# Shaping a minibinder against an HD domain protein

The surface covered by this binder is a mostly helical stretch of an HD domain-containing protein from Bacillota, where aromatic side chains lie among charged ones. The binder is a helical miniprotein of 71 residues. All structures and binding outcomes here were estimated by computation, and none has been measured.

Target sequence: MDKVTKTKEYLTDLFNQSEYLKEQPLQREYRYDHTLRVSYWGKEIATKEGLDVEALIVGCLLHDISYIEEMPTKEAWLNHGRRSAEIAKPFLETLGFDNTTMMDILYGIAIHVDNKSDFIWNKSILADSISDADNIDRFDVYRIYETLEYDKFSHMNNSEKIEYCQTRISRVNSNAGVEFATVSATQLFHERLATMKEFFEKMLEQCQRTV

Starting binder: DEKIEDLMWFLDQGFASGADPEDVLEKFRRNTGLSAEEVRQVVEEFLESDDAFYFFFSSAFDDVLDAFLRR

Each candidate was made from the best design so far, the current lead, and compared with it.

1. The first candidate carried Phe53→Arg/Phe57→Leu in the binder's fourth helix. The starting design could not be placed reliably on the target, so neither phenylalanine had known partners. The modelled interaction got weaker. The placement stayed uncertain, leaving no contacts to explain why, and the start remained the lead.

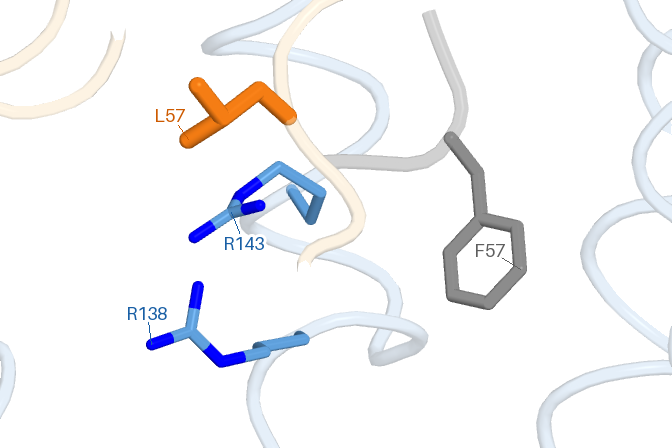
Phe57→Leu near target Arg138 and Arg143, with the old binder laid onto the new pose, the old side chain gray, the new one orange and target residues blue. Only one of the repeated predictions is pictured each time, with dashes for its possible hydrogen bonds; the discussion ignores those that don't recur across predictions.

2. Phe57→Tyr added a hydroxyl to one of those same rings. This was predicted to destabilize the complex and was dropped. Again there was no trustworthy pose from which to read a cause.

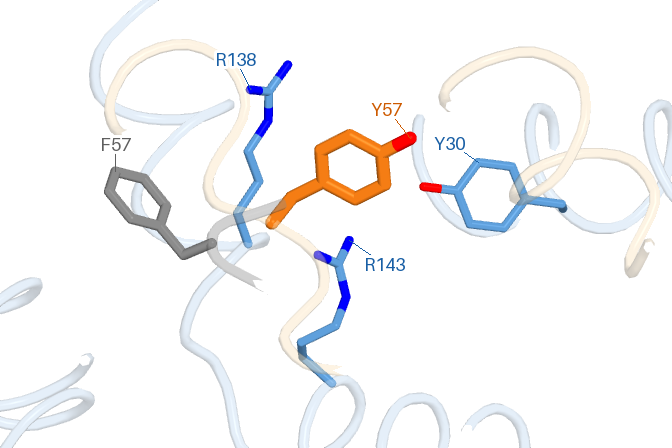
Phe57→Tyr near target Tyr30, Arg138 and Arg143, with the old binder overlaid on the new pose.

3. Phe61→Arg put a positive charge one turn farther along the helix, at another position with no established contacts. A predicted loss followed. The model still did not settle on a binding mode, and the starting design was retained.

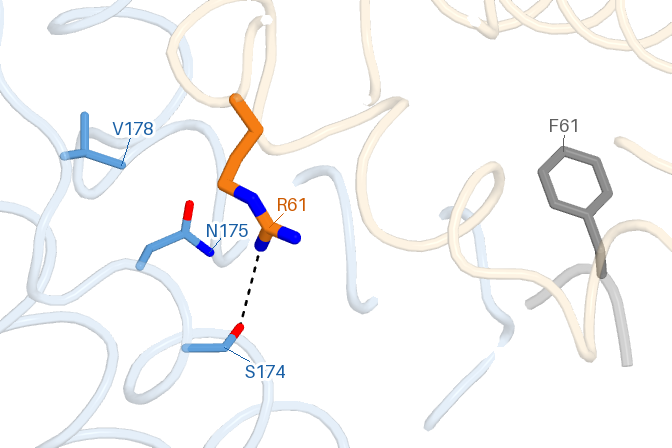
Phe61→Arg near target Ser174, Asn175 and Val178, with the old binder overlaid on the new pose.

4. Ala19→Glu changed the loop after the binder's first helix, where the alanine's surroundings were likewise uncertain. The predicted gain was large, and this became the current lead. The binder now had a well-defined pose, with a backbone hydrogen bond linking Glu19 to target Tyr150. No salt bridge appeared for the new carboxylate, so its benefit may have been indirect, perhaps through the shape of the loop.

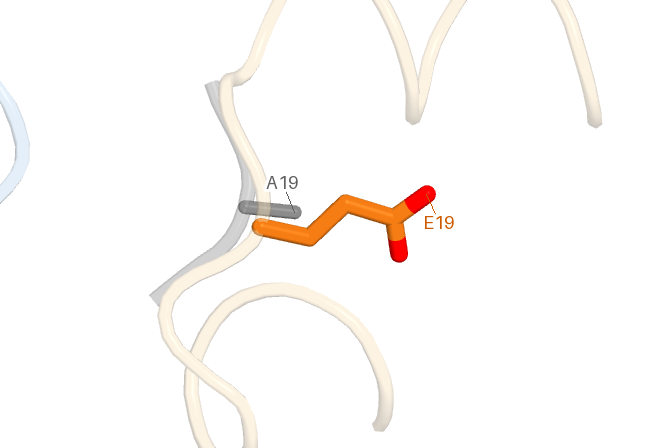
Ala19→Glu, with no target residue near enough to be drawn.

5. Next came Trp9→Tyr/Phe28→Ala/Asp63→Ser. Binder Trp9 had rested against target Pro72, Thr73, Lys74 and Trp77. Phe28 had no consistent partner on the target, and Asp63 lay near the like charge of target Glu160. The modelled interaction got much weaker, the pose became unreliable, and the candidate was discarded. A smaller ring at 9 may have cost contact, or removing the ring at 28 may have loosened the binder's own fold.

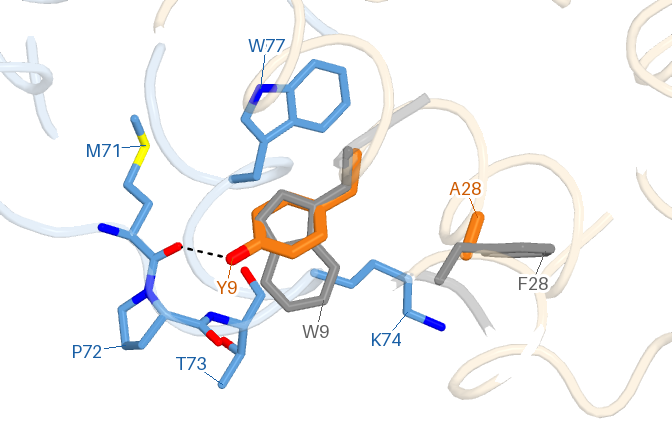
Trp9→Tyr and Phe28→Ala, shown with target Met71, Pro72, Thr73, Lys74 and Trp77.

6. Glu2→Asp shortened a first-helix side chain that formed a salt bridge with target Lys74. Predicted stability was essentially unchanged, so the lead stood. The aspartate only grazed the lysine, suggesting that this bridge at the binder's tip contributed little.

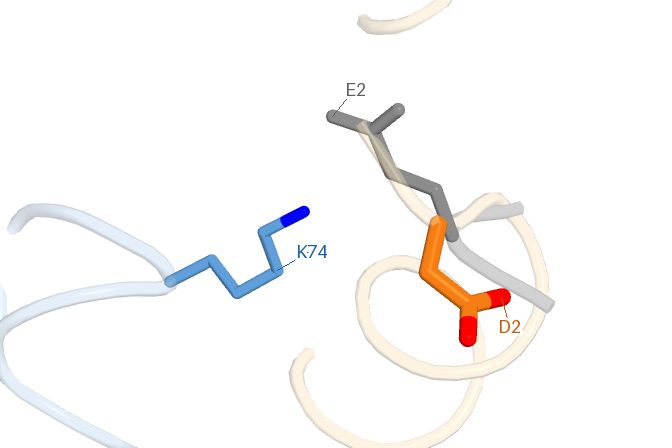
Glu2→Asp beside target Lys74.

7. Phe57→Tyr/Ser59→Gln altered the fourth helix, where Phe57 brushed target Asp151 and Arg171 and Ser59 touched target Glu163. There was no clear predicted gain or loss, and neither change was kept. Tyr57 made only glancing contact with target Asp151 and Arg168, while Gln59 leaned on target Arg171. One modest set of contacts seems to have replaced another.

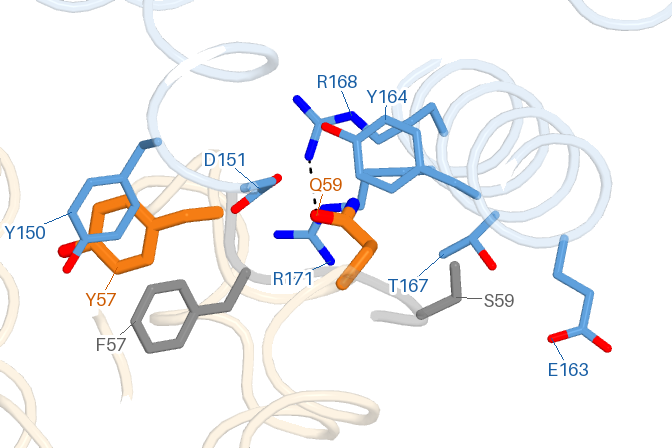
Phe57→Tyr and Ser59→Gln among target Tyr150, Asp151, Glu163, Tyr164, Thr167, Arg168 and Arg171.

8. Ala16→Val/Pro21→Ser/Leu47→Asn spanned the binder's first three helices. Ala16 had sat against target Tyr30 and Pro21 against target Tyr150, while Leu47 just reached target Arg171. The combination was predicted to destabilize the complex severely and was set aside. No dependable pose remained. Branched valine may have crowded the tyrosine, or serine may have lacked proline's rigid, nonpolar ring, but the changes were not tested separately.

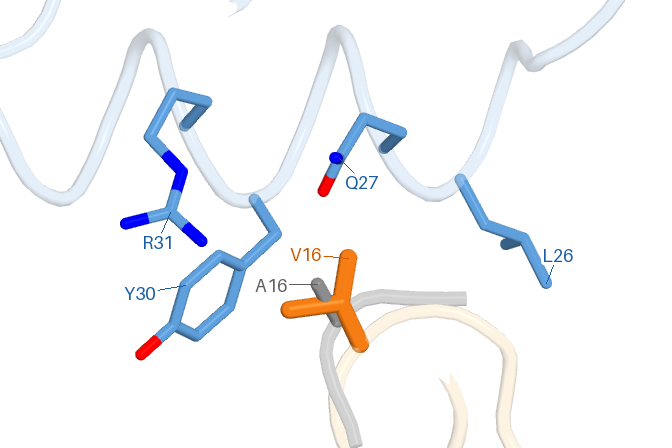
Ala16→Val near target Leu26, Gln27, Tyr30 and Arg31.

9. Asp12→Glu/Phe15→Tyr modified the first helix. Asp12 had formed a salt bridge with target Arg31 and hydrogen bonds with target Tyr67 and Trp77. Phe15 had nestled among target Tyr30, Arg143, Glu146 and Tyr150. The result was a large predicted loss, and the lead stayed. With the pose no longer defined, one plausible reading is that these sites fit too closely for an extra methylene or hydroxyl, however conservative such changes look.

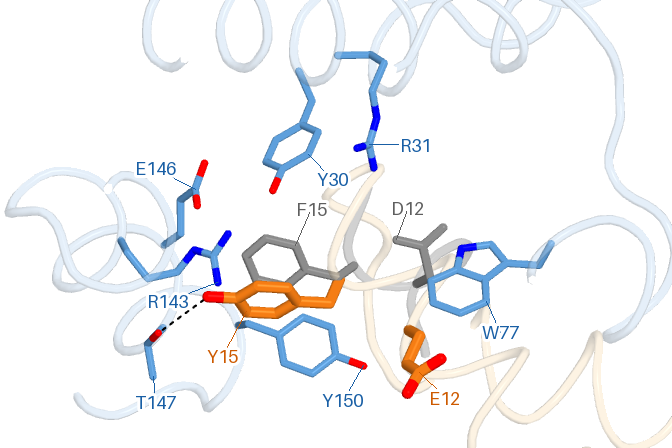
Asp12→Glu and Phe15→Tyr with target Tyr30, Arg31, Trp77, Arg143, Glu146, Thr147 and Tyr150.

10. In Asp6→Glu/Ser59→Gln/Asp66→Gln, the old Asp6 had been paired with target Lys74, Ser59 had touched target Glu163, and Asp66 had no regular partner. The modelled interaction got stronger, making this the current lead. The pose shifted: Gln59 met target Phe139 and gained a backbone hydrogen bond with target Arg168. Glu6 scarcely reached target Lys74, which now contacted binder Glu5, and Gln66 stayed free. Binder Phe53 left target Phe139 and Asn175 for Trp77, while binder Asp63 moved away from target Glu160. The new seating probably helped, though no single change can be credited.

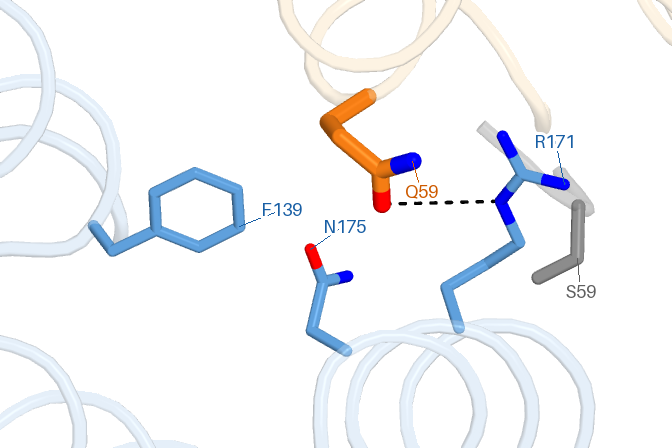
Ser59→Gln near target Phe139, Arg171 and Asn175, with the old binder overlaid on the new pose.

11. Met8→Trp/Asp12→Tyr placed aromatic rings at two binder positions lying against target Trp77. Asp12 also still bonded to target Arg31, Tyr67 and Trp77. Predicted stability fell sharply, and the pair was rejected. The binder lost its defined placement, as it had when Asp12 was last replaced. That fits a need for a short acid here, although both attempts included a second change.

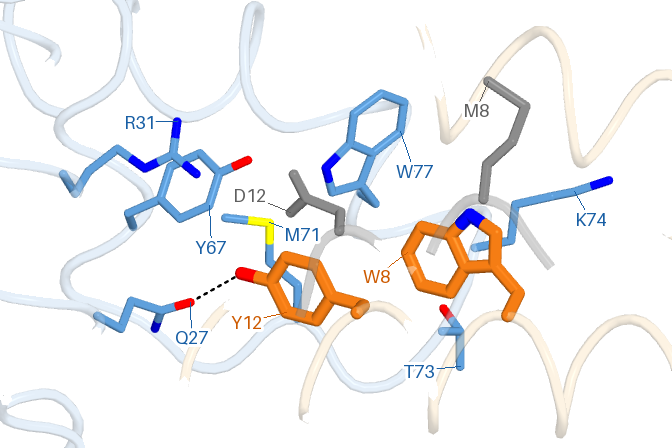
Met8→Trp and Asp12→Tyr near target Gln27, Arg31, Tyr67, Met71, Lys74 and Trp77.

12. The next candidate was Glu2→Lys/Phe53→Leu/Phe56→Tyr. Glu2 had bridged to target Lys74 while lying near target Glu75. Phe53 had covered target Trp77, Leu78 and Val113, and Phe56 had occupied a pocket formed by target Asn135, Phe139, Val178, Phe180 and Phe189. The modelled interaction became far weaker, so the lead held. Lys2 touched target Lys74 without a salt bridge, Leu53 kept only a faint contact with Val113, and Tyr56 lost Phe180 and Phe189. Reduced hydrophobic burial was a likely cause.

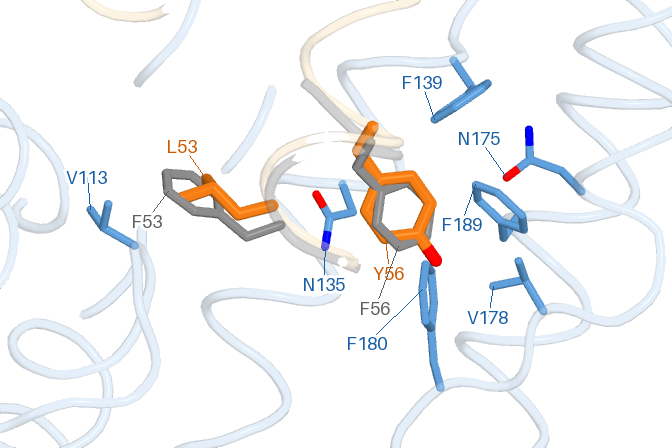
Phe53→Leu and Phe56→Tyr with target Val113, Asn135, Phe139, Asn175, Val178, Phe180 and Phe189.

13. Phe15→His/Asp63→Ser replaced a ring lying against target Tyr30, Glu146 and Tyr150, and an acid that touched target Tyr164 and Thr167 close to target Asp151. The pair was predicted to stabilize the complex and became the current lead. His15 kept the same neighbours. Ser63 held on to Tyr164 without bringing a negative charge near Asp151, so relief of repulsion is a reasonable explanation.

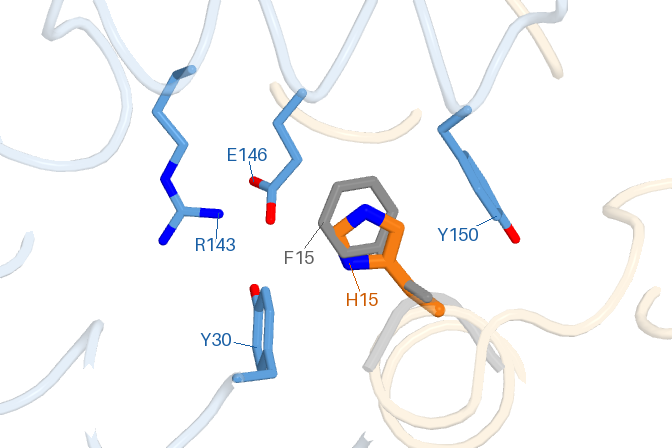
Phe15→His among target Tyr30, Arg143, Glu146 and Tyr150.

14. His15→Phe/Ala52→Lys restored the earlier ring and added a charge to the fourth helix. His15 had contacted target Tyr30, Glu146 and Tyr150, whereas Ala52 had no lasting target contact. This gave a predicted gain and was carried forward. Phe15 also reached target Thr147 and Lys52 lightly touched target Glu179, although binder Gln59 lost a hydrogen bond to target Arg171. Fuller packing or a weak charge attraction could have helped. Histidine evidently was not needed to keep the previous improvement.

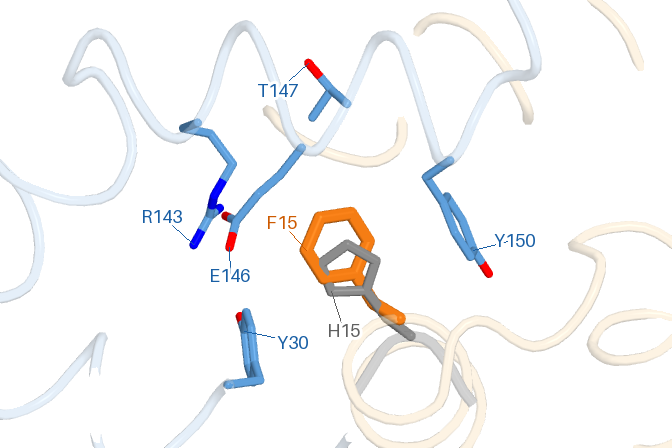
His15→Phe among target Tyr30, Arg143, Glu146, Thr147 and Tyr150.

15. Gln59→Asn/Ala60→Leu shortened one side chain and enlarged its neighbour. Gln59 had lain against target Phe139 and Arg171, and Ala60 had skimmed target Arg143, Thr147 and Asp151. The modelled interaction stayed about level, and the lead was unchanged. Asn59 added hydrogen bonds to target Arg171 and Asn175, Leu60 settled against Arg143, and binder Ala16 formed a backbone hydrogen bond with target Gln27. Binder Phe56, however, slipped off target Phe139, which may have offset these additions.

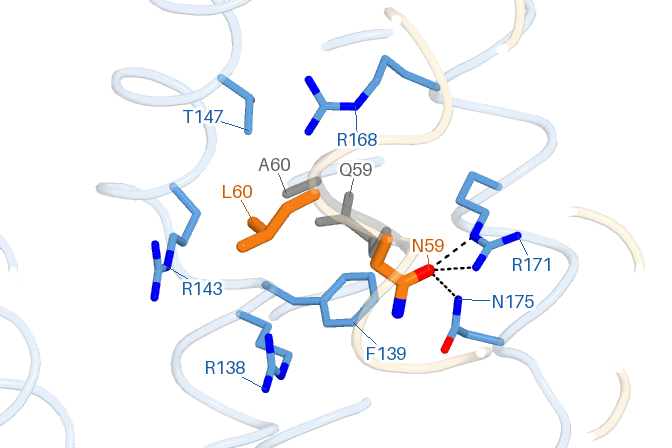
Gln59→Asn and Ala60→Leu with target Arg138, Phe139, Arg143, Thr147, Arg168, Arg171 and Asn175.

16. Phe56→Lys/Ser58→Glu introduced charges in place of the ring in the target's Phe139 pocket and a serine hydrogen-bonded to target Arg171. A large predicted loss resulted, and the changes were dropped. Lys56 formed a salt bridge with target Asp134 and a hydrogen bond to the backbone of target His112, while Glu58 bridged to Arg171. These polar links apparently could not make up for vacating the hydrophobic pocket.

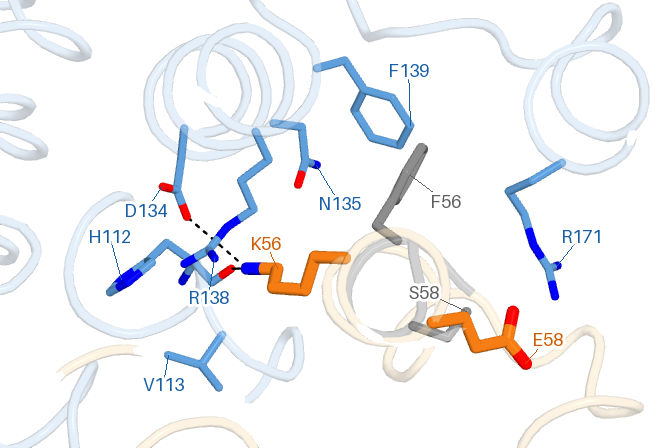
Phe56→Lys and Ser58→Glu with target His112, Val113, Asp134, Asn135, Arg138, Phe139 and Arg171.

17. Trp9→Tyr/Phe56→Lys/Ser58→Glu combined that pair with a first-helix change. Trp9 had lain along target Pro72 through Lys74 and Trp77, hydrogen-bonding to the backbone of target Met71. This was predicted to destabilize the complex, though less severely than the pair alone, and was not adopted. Tyr9 hydrogen-bonded to the target backbone from Met71 through Thr73, and Glu58 again paired with target Arg171. Lys56 remained out of the pocket, now beside the like charge of target Arg138. Tyrosine at 9 thus seemed tolerable here, which cautions against blaming it for candidate 5.

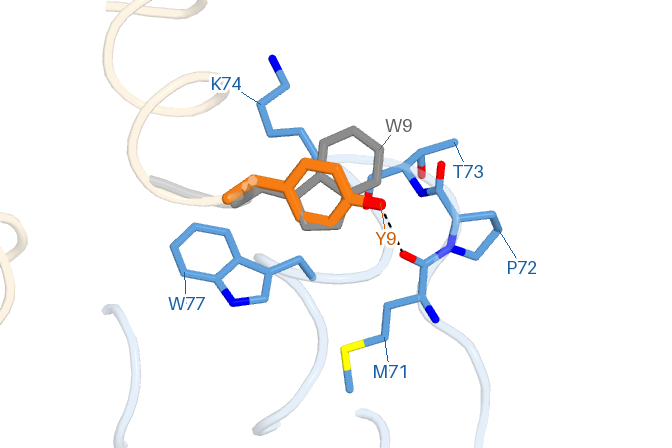
Trp9→Tyr beside target Met71, Pro72, Thr73, Lys74 and Trp77.

The best design overall was candidate 14, which differed from the start by Asp6→Glu/Ala19→Glu/Ala52→Lys/Ser59→Gln/Asp63→Ser/Asp66→Gln. It had a confidently modelled interface and was predicted to form a far more stable complex.

Final binder: DEKIEELMWFLDQGFASGEDPEDVLEKFRRNTGLSAEEVRQVVEEFLESDDKFYFFFSQAFDSVLQAFLRR

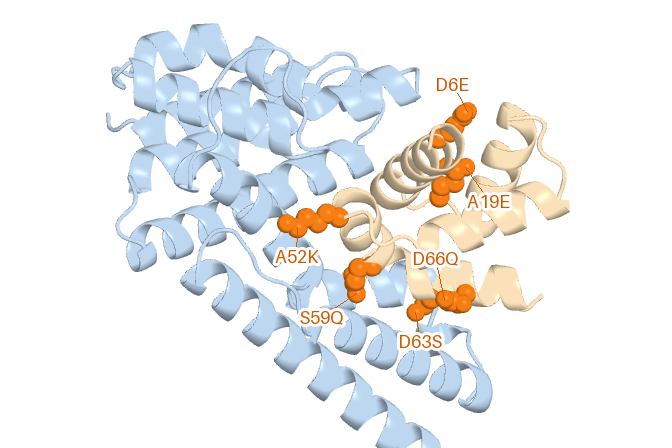
The final complex, with the target pale blue, the binder pale orange and side chains that differ from the start as orange spheres.

For this target, the predictions favor a binder that grips with its first and fourth helices. The first supplies an aromatic at 9 along target Met71 to Lys74, a short acid at 12 for target Arg31, Tyr67 and Trp77, and a ring such as phenylalanine at 15 against target Tyr30 and Tyr150. Glutamate at 19, in the following loop, was the only change to give a predicted gain on its own.

On the fourth helix, the models favor phenylalanine at 53 against target Trp77, Leu78 and Val113, and at 56 in the pocket lined by target Phe139, Phe180 and Phe189. They accept either amide side chain at 59 beside target Arg171, and appear to prefer a small neutral residue at 63 near target Asp151. Binder Asp20, Asp62 and Arg70 add salt bridges to target Lys152, Arg171 and Glu163, respectively, but were never varied.

The predictions argue against enlarging Asp12, disturbing the close fits of Ala16 and Pro21, or giving Phe56 a polar or charged replacement, though each warning rests on combined changes. Above all, they do not favor trading buried aromatic contact for extra salt bridges.